Biochemist: The target is the PRC barrel domain of ribosome maturation factor RimM from Wolbachia pipientis wMel.

Target sequence: EDEFYQSDLVDMEVRLKSNELYGYVKSVYNFGSGDILEILVISTKKRIMLSFTKEIFPHINIKGRYIVLNIPEFID

Starting binder sequence: SNALKARKLRKIKLKLLEYLGEVVKYLKKKGVSSKKVREIFEGAIKAGLTVKAIRKVRREAKRYLRKNGIDLSEFGEFLDDILDIIIDDIKKIQ

This is the structural model for those sequences.
């Protein structure tokens, strides 16, 4: 069973598939249709909002405290 | 260049539409019609994705949501955050 607590995701590293550090989870929103992650992007210091889906985040490493991001097309 | 600026505007448009999708999902769950909110967001795209247009989206969307009984204590923060992200992106286009 893949069960994730919202507070467990905050401050986790966001890494690309290459294992490069992309950013950190700043906050998590949930309004009844799934989690939405606010991510602080290190290189730009900008925030982005991404749906927490397996298409966008194919891998979660709880012990390592990081999630893997598959960057969507709308992110530059 | 003009091509770079156009690409950045296209990315901003796509991001705004992705965020609209999240708002629409929320409204659907609450049983509130999303038609007016779609019109409000699309209006900003038609107006050329200016800071002024996005600020108008914020005012009009919040008014509509309040009129339809939506508690803005938490969802209002989310709405503000997504629109602030868009505004920041717009301001960085030269």
């Amino acid at each position: 069973e893949d069960e994730f607590y919202q507070s467990d995701l905050v401050d986790m590293e966001v890494r690309l598939k290459s294992n490069e550090l992309y950013g950190y989870v700043k906050s998590v929103y949930n309004f009844g249709s799934g989690d939405i992650l606010e991510i602080l992007v290190i290189s730009t210091k900008k925030r982005i909002m991404l749906s927490f889906t397996k298409e966008i985040f194919p891998h979660i490493n709880i012990k390592g405290r990081y999630i893997v991001l598959n960057i969507p097309e709308f992110i530059d | 260049s003009n091509a770079l600026k156009a690409r950045k505007l296209r990315k901003i448009k796509l991001k705004l539409l992705e965020y609209l999708g999240e708002v629409v999902k929320y409204l659907k769950k609450k049983g509130v019609s999303s038609k007016k909110v779609r019109e409000i967001f699309e209006g900003a795209i038609k107006a050329g994705l200016t800071v002024k247009a996005i600020r108008k989206v914020r005012r009009e969307a919040k008014r509509y949501l309040r009129k339809n009984g939506i508690d803005l204590s938490e969802f209002g923060e989310f709405l503000d955050d997504i629109l602030d992200i868009i505004i920041d992106d717009i301001k960085k286009i030269q």

All structures here, and all gains, losses and neutral effects, are computed rather than measured.

What does F78A do to the binder?

Structural biologist: Predicted affinity decreases, so the starting design remains our reference, the best so far. Binder F78, in helix 4, lies against target Y29, F31, I36 and M49. With alanine there is no reliable pose. Removing the ring probably leaves this hydrophobic patch poorly covered.

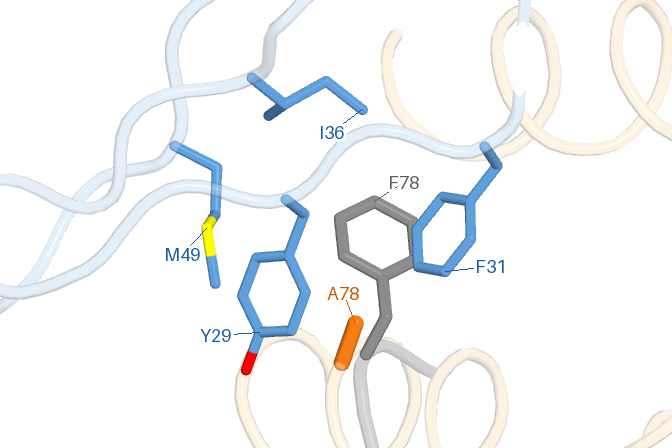
F78A laid onto the earlier pose near target Y29, F31, I36 and M49, with the old side chain gray, the new one orange and target residues blue. In every panel, a dashed line is a polar contact in that particular model; the text counts only contacts that most of the models share.

Biochemist: What about Y19L, in helix 1?

Structural biologist: It is predicted to bind more weakly and is set aside. Binder Y19 rests on target M49 and hydrogen bonds to its backbone. The variant's placement is uncertain, but a leucine side chain cannot make that bond, which may explain why hydrophobicity alone falls short.

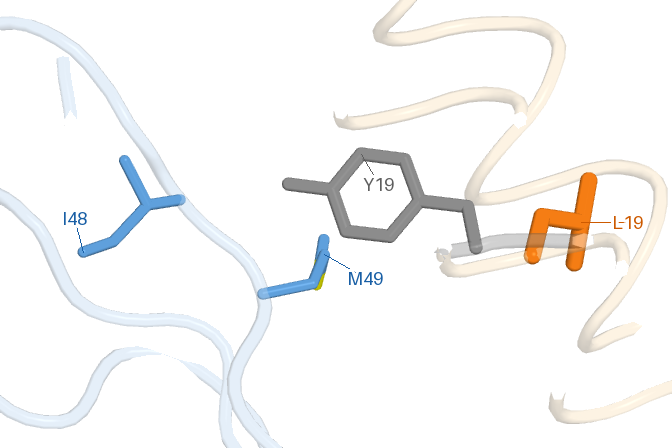
Y19L beside target I48 and M49.

Biochemist: And E74R, in helix 4?

Structural biologist: That gives a predicted gain and becomes the reference. The glutamate only grazes target F31, whereas arginine lies against target Y29 and F31 and hydrogen bonds to the backbone of V28. Its long chain and flat guanidinium group plausibly suit these aromatic rings better than a carboxylate does.

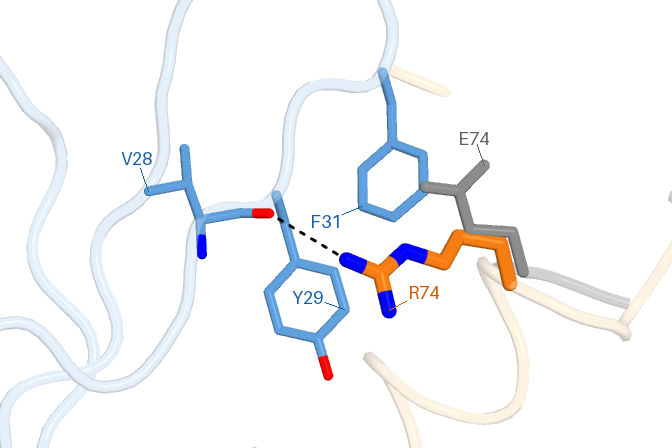
E74R with target V28, Y29 and F31.

Biochemist: How does E77F fare, a turn along that helix?

Structural biologist: Predicted binding is sharply reduced, so E77 stays. This glutamate has only marginal contact with target Y29, and the phenylalanine variant cannot be placed with confidence. So slight an original contact does not explain so large an effect.

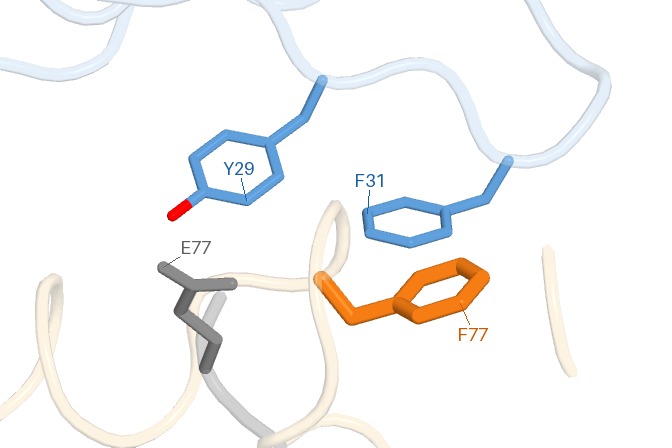
E77F laid onto the earlier pose, near target Y29 and F31.

Biochemist: Back at binder position 78, what does F78I do?

Structural biologist: It brings a large predicted loss, and we keep F78. No dependable pose shows what becomes of the contacts with target Y29, F31, I36 and M49. Isoleucine is hydrophobic but branched near the backbone. Taken with alanine, it suggests that this patch needs the reach and flat face of the ring.

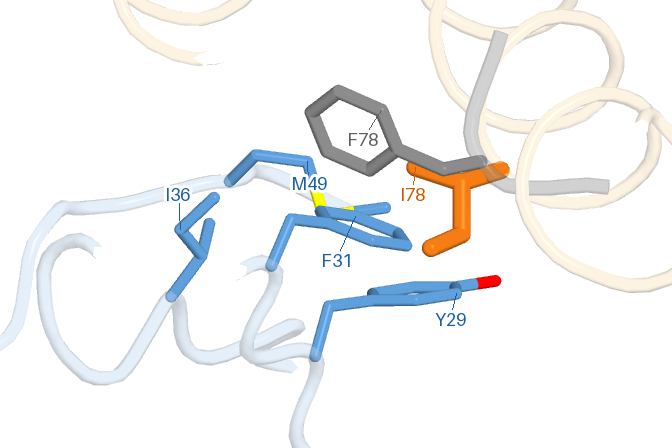
F78I laid onto the earlier pose, among target Y29, F31, I36 and M49.

Biochemist: What happens with D81P?

Structural biologist: The predicted effect is strongly negative, and the mutation is dropped. Binder D81 hydrogen bonds to target Y29, forms a salt bridge with R47 and touches M49, though it sits near the like charge of E38. The proline variant has no trustworthy pose. Lacking a backbone amide hydrogen, proline probably disrupts helix 4.

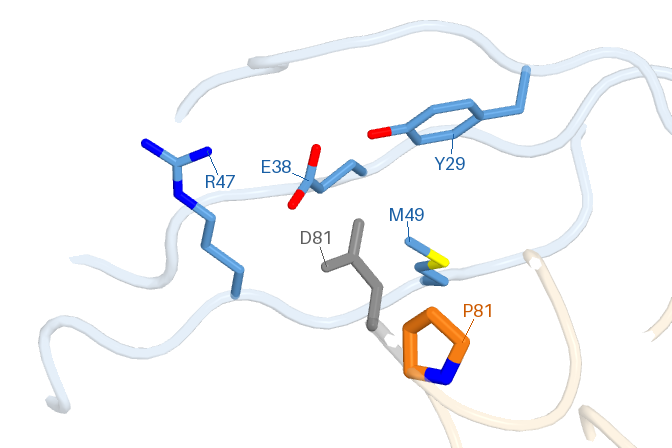
D81P with target Y29, E38, R47 and M49.

Biochemist: And Y19E?

Structural biologist: Predicted affinity decreases steeply, so tyrosine stays. The variant's binding mode is unresolved, but glutamate would put a charge where the ring meets the nonpolar side chain of target M49. Both replacements at this position are consistent with a need for tyrosine's combination of packing and backbone hydrogen bonding.

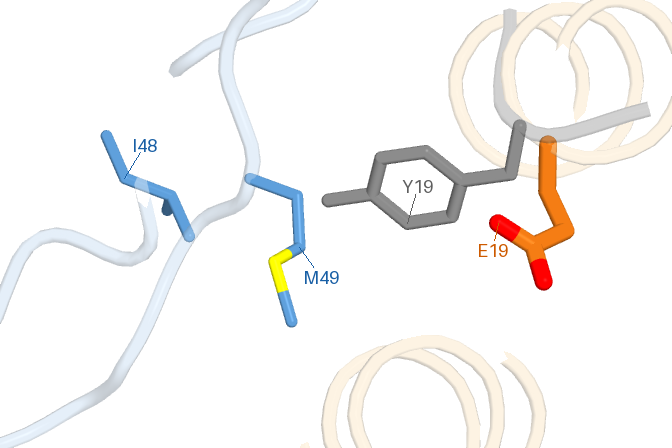
Y19E laid onto the earlier pose, beside target I48 and M49.

Biochemist: What does R74I do?

Structural biologist: Predicted binding is essentially unchanged, and the reference keeps arginine. Isoleucine gives up the hydrogen bond to the backbone of target V28 but still covers Y29 and F31. I infer that contact with those rings matters more than the bond or the positive charge.

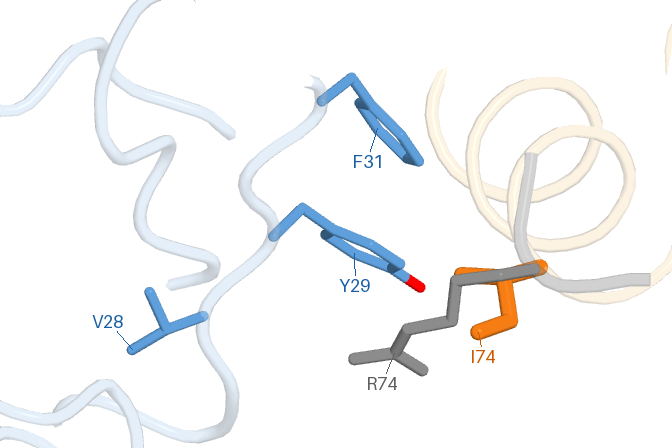
R74I near target V28, Y29 and F31.

Biochemist: How about K29I, in the binder's helix 1?

Structural biologist: Predicted affinity increases, and K29I joins E74R in the reference. Lysine contacts target G32, while isoleucine meets both G32 and S33. These small loop residues allow a close approach, which may favor a compact nonpolar side chain over a flexible charged one.

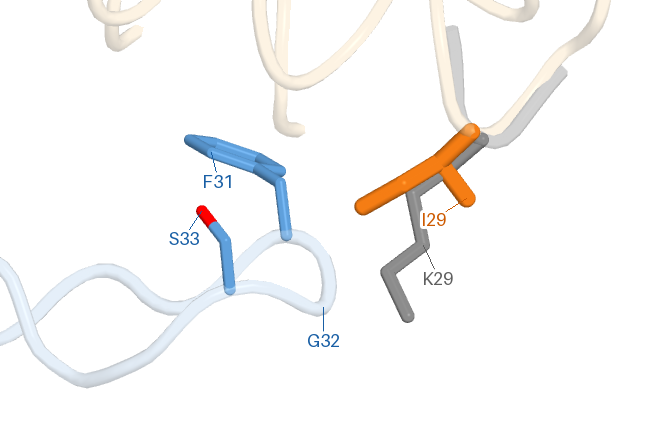
K29I beside target F31, G32 and S33.

Biochemist: The next step is D81V. What follows?

Structural biologist: This variant is predicted to bind more tightly and takes over as the reference. Valine loses the hydrogen bond to target Y29 and the salt bridge to R47, and sits against E38 and M49. Relief of the repulsion from E38, along with a nonpolar neighbor for M49, may outweigh those losses. It also suggests that proline's problem lies in the backbone, since aspartate is dispensable.

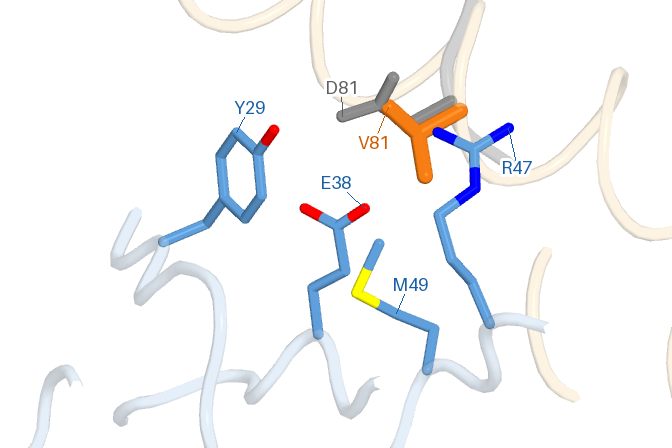
D81V among target Y29, E38, R47 and M49.

Biochemist: What is the effect of K25Q?

Structural biologist: A large predicted loss, so K25 is retained. This helix 1 lysine lies along target S33, which glutamine hardly reaches. The longer side chain may help seat the helix against that loop, but the small contact change does not fully explain the size of the effect.

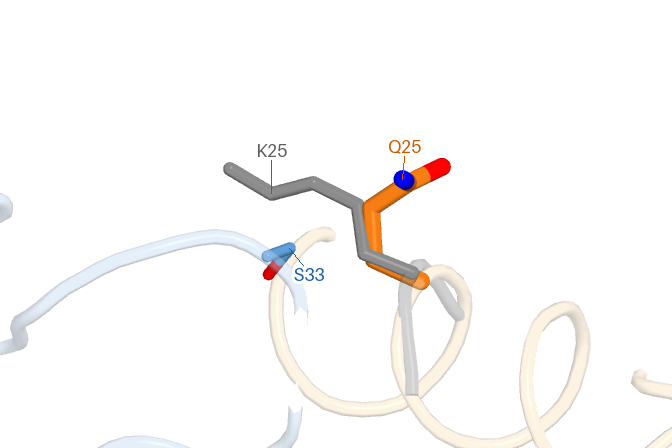
K25Q next to target S33.

Biochemist: And L14P, earlier in the same helix?

Structural biologist: Predicted binding is reduced, and leucine stays. Both leucine and proline only brush target F74, so the contacts offer no explanation. Strain from a proline within helix 1 is a reasonable guess.

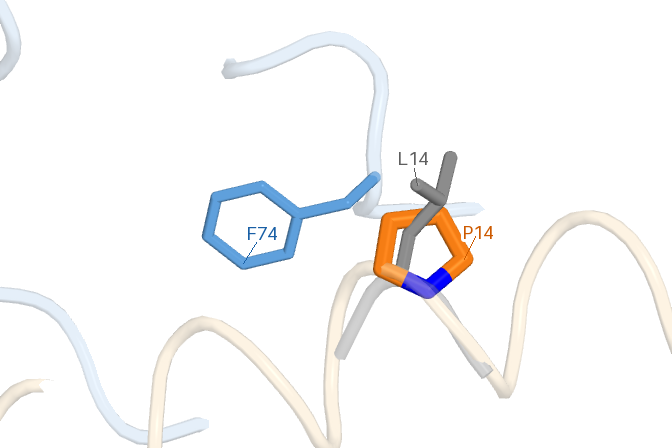
L14P near target F74.

Biochemist: What about L14Y?

Structural biologist: The predicted effect is negative, leaving the reference as it is. Tyrosine, like leucine, scarcely meets target F74. Nearby, binder K11 loses its hydrogen bond to the backbone of target E73 and gains a salt bridge with D76. The bulky ring may shift how that loop sits, at a cost the new pairing does not repay.

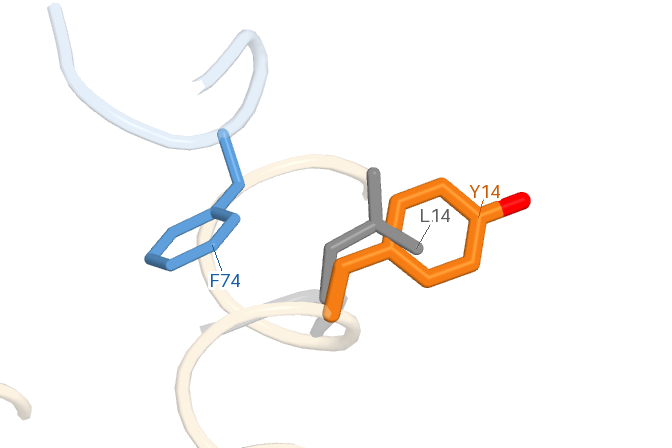
L14Y near target F74.

Biochemist: How does R74F fare in the binder's helix 4?

Structural biologist: It is predicted to bind far more weakly, so arginine remains. Phenylalanine keeps contact with target F31 but loses Y29 and the bond to the V28 backbone. Binder E77, which by now rests on target Y29, loses that contact too. Since isoleucine manages without the V28 bond, uncovering Y29 is the likelier cause.

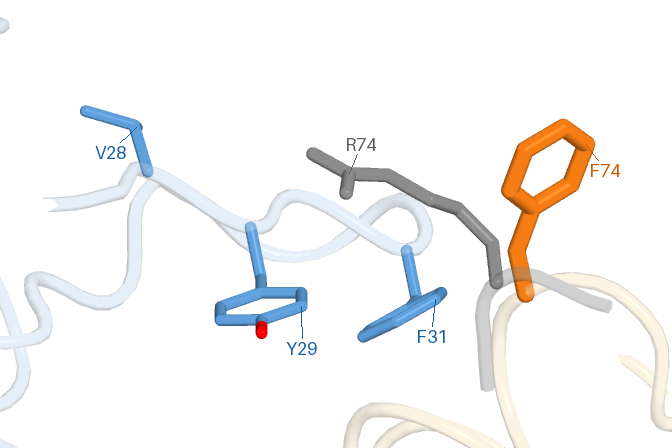
R74F with target V28, Y29 and F31.

Biochemist: And E77W?

Structural biologist: Predicted affinity decreases greatly, and we keep E77. Glutamate lies against target Y29, while the tryptophan variant yields no credible pose. Together with E77F, this suggests that the position tolerates large rings poorly or needs its carboxylate. These mutations cannot separate the two ideas.

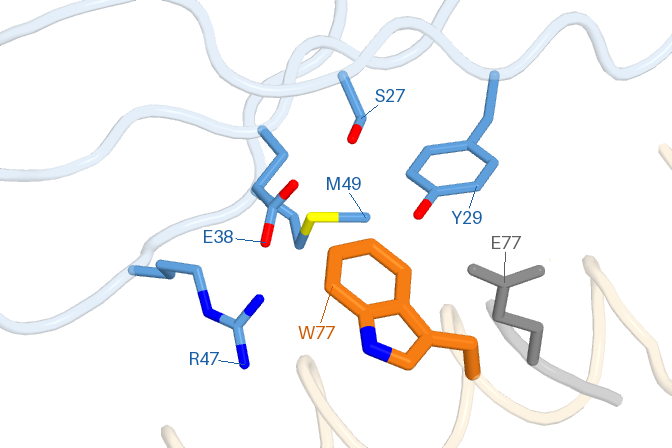
E77W with target S27, Y29, E38, R47 and M49.

Biochemist: What does K92D do, farther along helix 4?

Structural biologist: Predicted binding is improved, making this the new reference. Binder K92 sits against target K46, bringing positive charges together. Aspartate instead forms a salt bridge with K46, as binder D89 does, so charge complementarity is the likely reason. Binder L14 also settles against target E73 and F74, which may contribute.

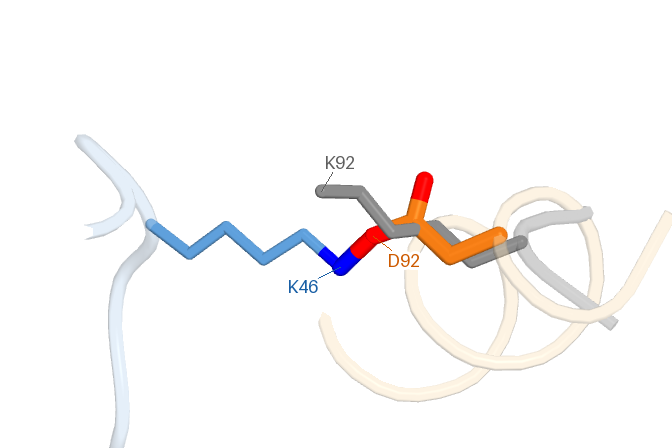
K92D beside target K46.

Biochemist: From that reference, what happens with L14F?

Structural biologist: There is a predicted loss, and leucine is kept. Phenylalanine holds on to target F74 but no longer touches E73, and binder R7 loses its salt bridge with target D76. As with tyrosine, a ring here seems to disturb the way helix 1 meets this loop.

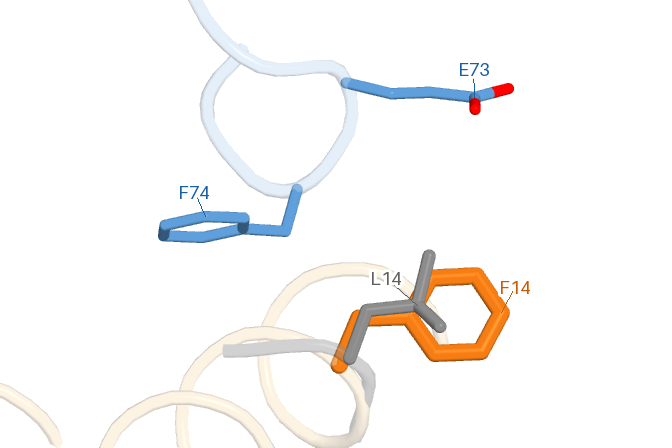
L14F with target E73 and F74.

Biochemist: And L14Q?

Structural biologist: The predicted effect is about neutral, so the reference stands. Glutamine also touches target F74 and misses E73, which suggests that the E73 contact alone does not account for the phenylalanine result. The position appears to accept a medium-sized, helix-compatible side chain, whether polar or not.

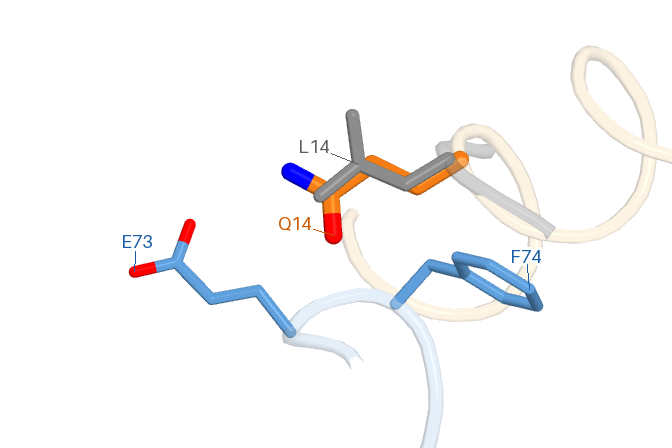
L14Q with target E73 and F74.

Biochemist: Which design is best overall?

Structural biologist: The one carrying K29I, E74R, D81V and K92D. Its predicted binding is greatly improved over the start, and its interface is modelled with confidence.

Final binder sequence: SNALKARKLRKIKLKLLEYLGEVVKYLKIKGVSSKKVREIFEGAIKAGLTVKAIRKVRREAKRYLRKNGIDLSRFGEFLDVILDIIIDDIKDIQ

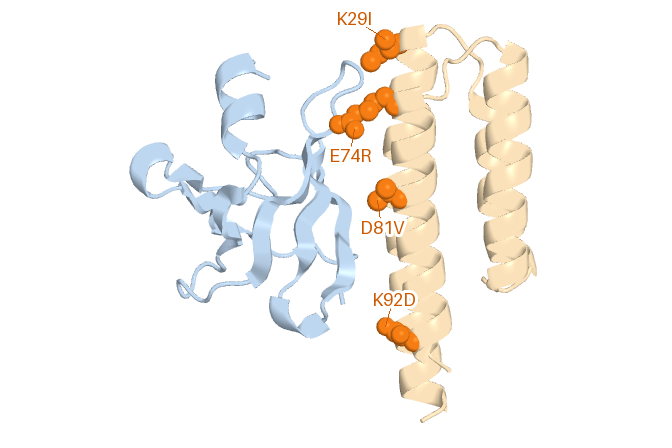
The whole final complex, with the target pale blue, the binder pale orange and the side chains that differ from the start as orange spheres.

Biochemist: So what does this target want from a binder?

Structural biologist: The predictions favor covering the hydrophobic surface formed by target Y29, F31, I36 and M49 with helices 1 and 4. At its center they prefer phenylalanine at binder position 78, and tyrosine at 19 to reach the backbone of target M49. Around these, binder Y26 and F75 meet target F31, binder V81 and I82 meet target M49, and binder I85 meets target R47 and I48. Binder position 74 does best with a side chain that spans target Y29 and F31, as arginine and isoleucine do.

Toward the edges, they favor binder K25 and I29 against the target loop at G32 and S33, binder E77 beside target Y29, and an acid at binder position 92, joining D89 opposite target K46. The model also has binder E22 hydrogen bonding to target S51, and binder R7, K11, K15 and E18 along the target loop from E73 to D76, though no mutation tests these directly. Leucine or glutamine suits binder position 14.

The predictions argue against like charges facing target E38 or K46, and against proline at the binder's helical positions 14 and 81. They also disfavor trimming binder Y19, K25 or F78, and placing aromatic rings at binder positions 14, 74 or 77, even though each has an aromatic target residue nearby.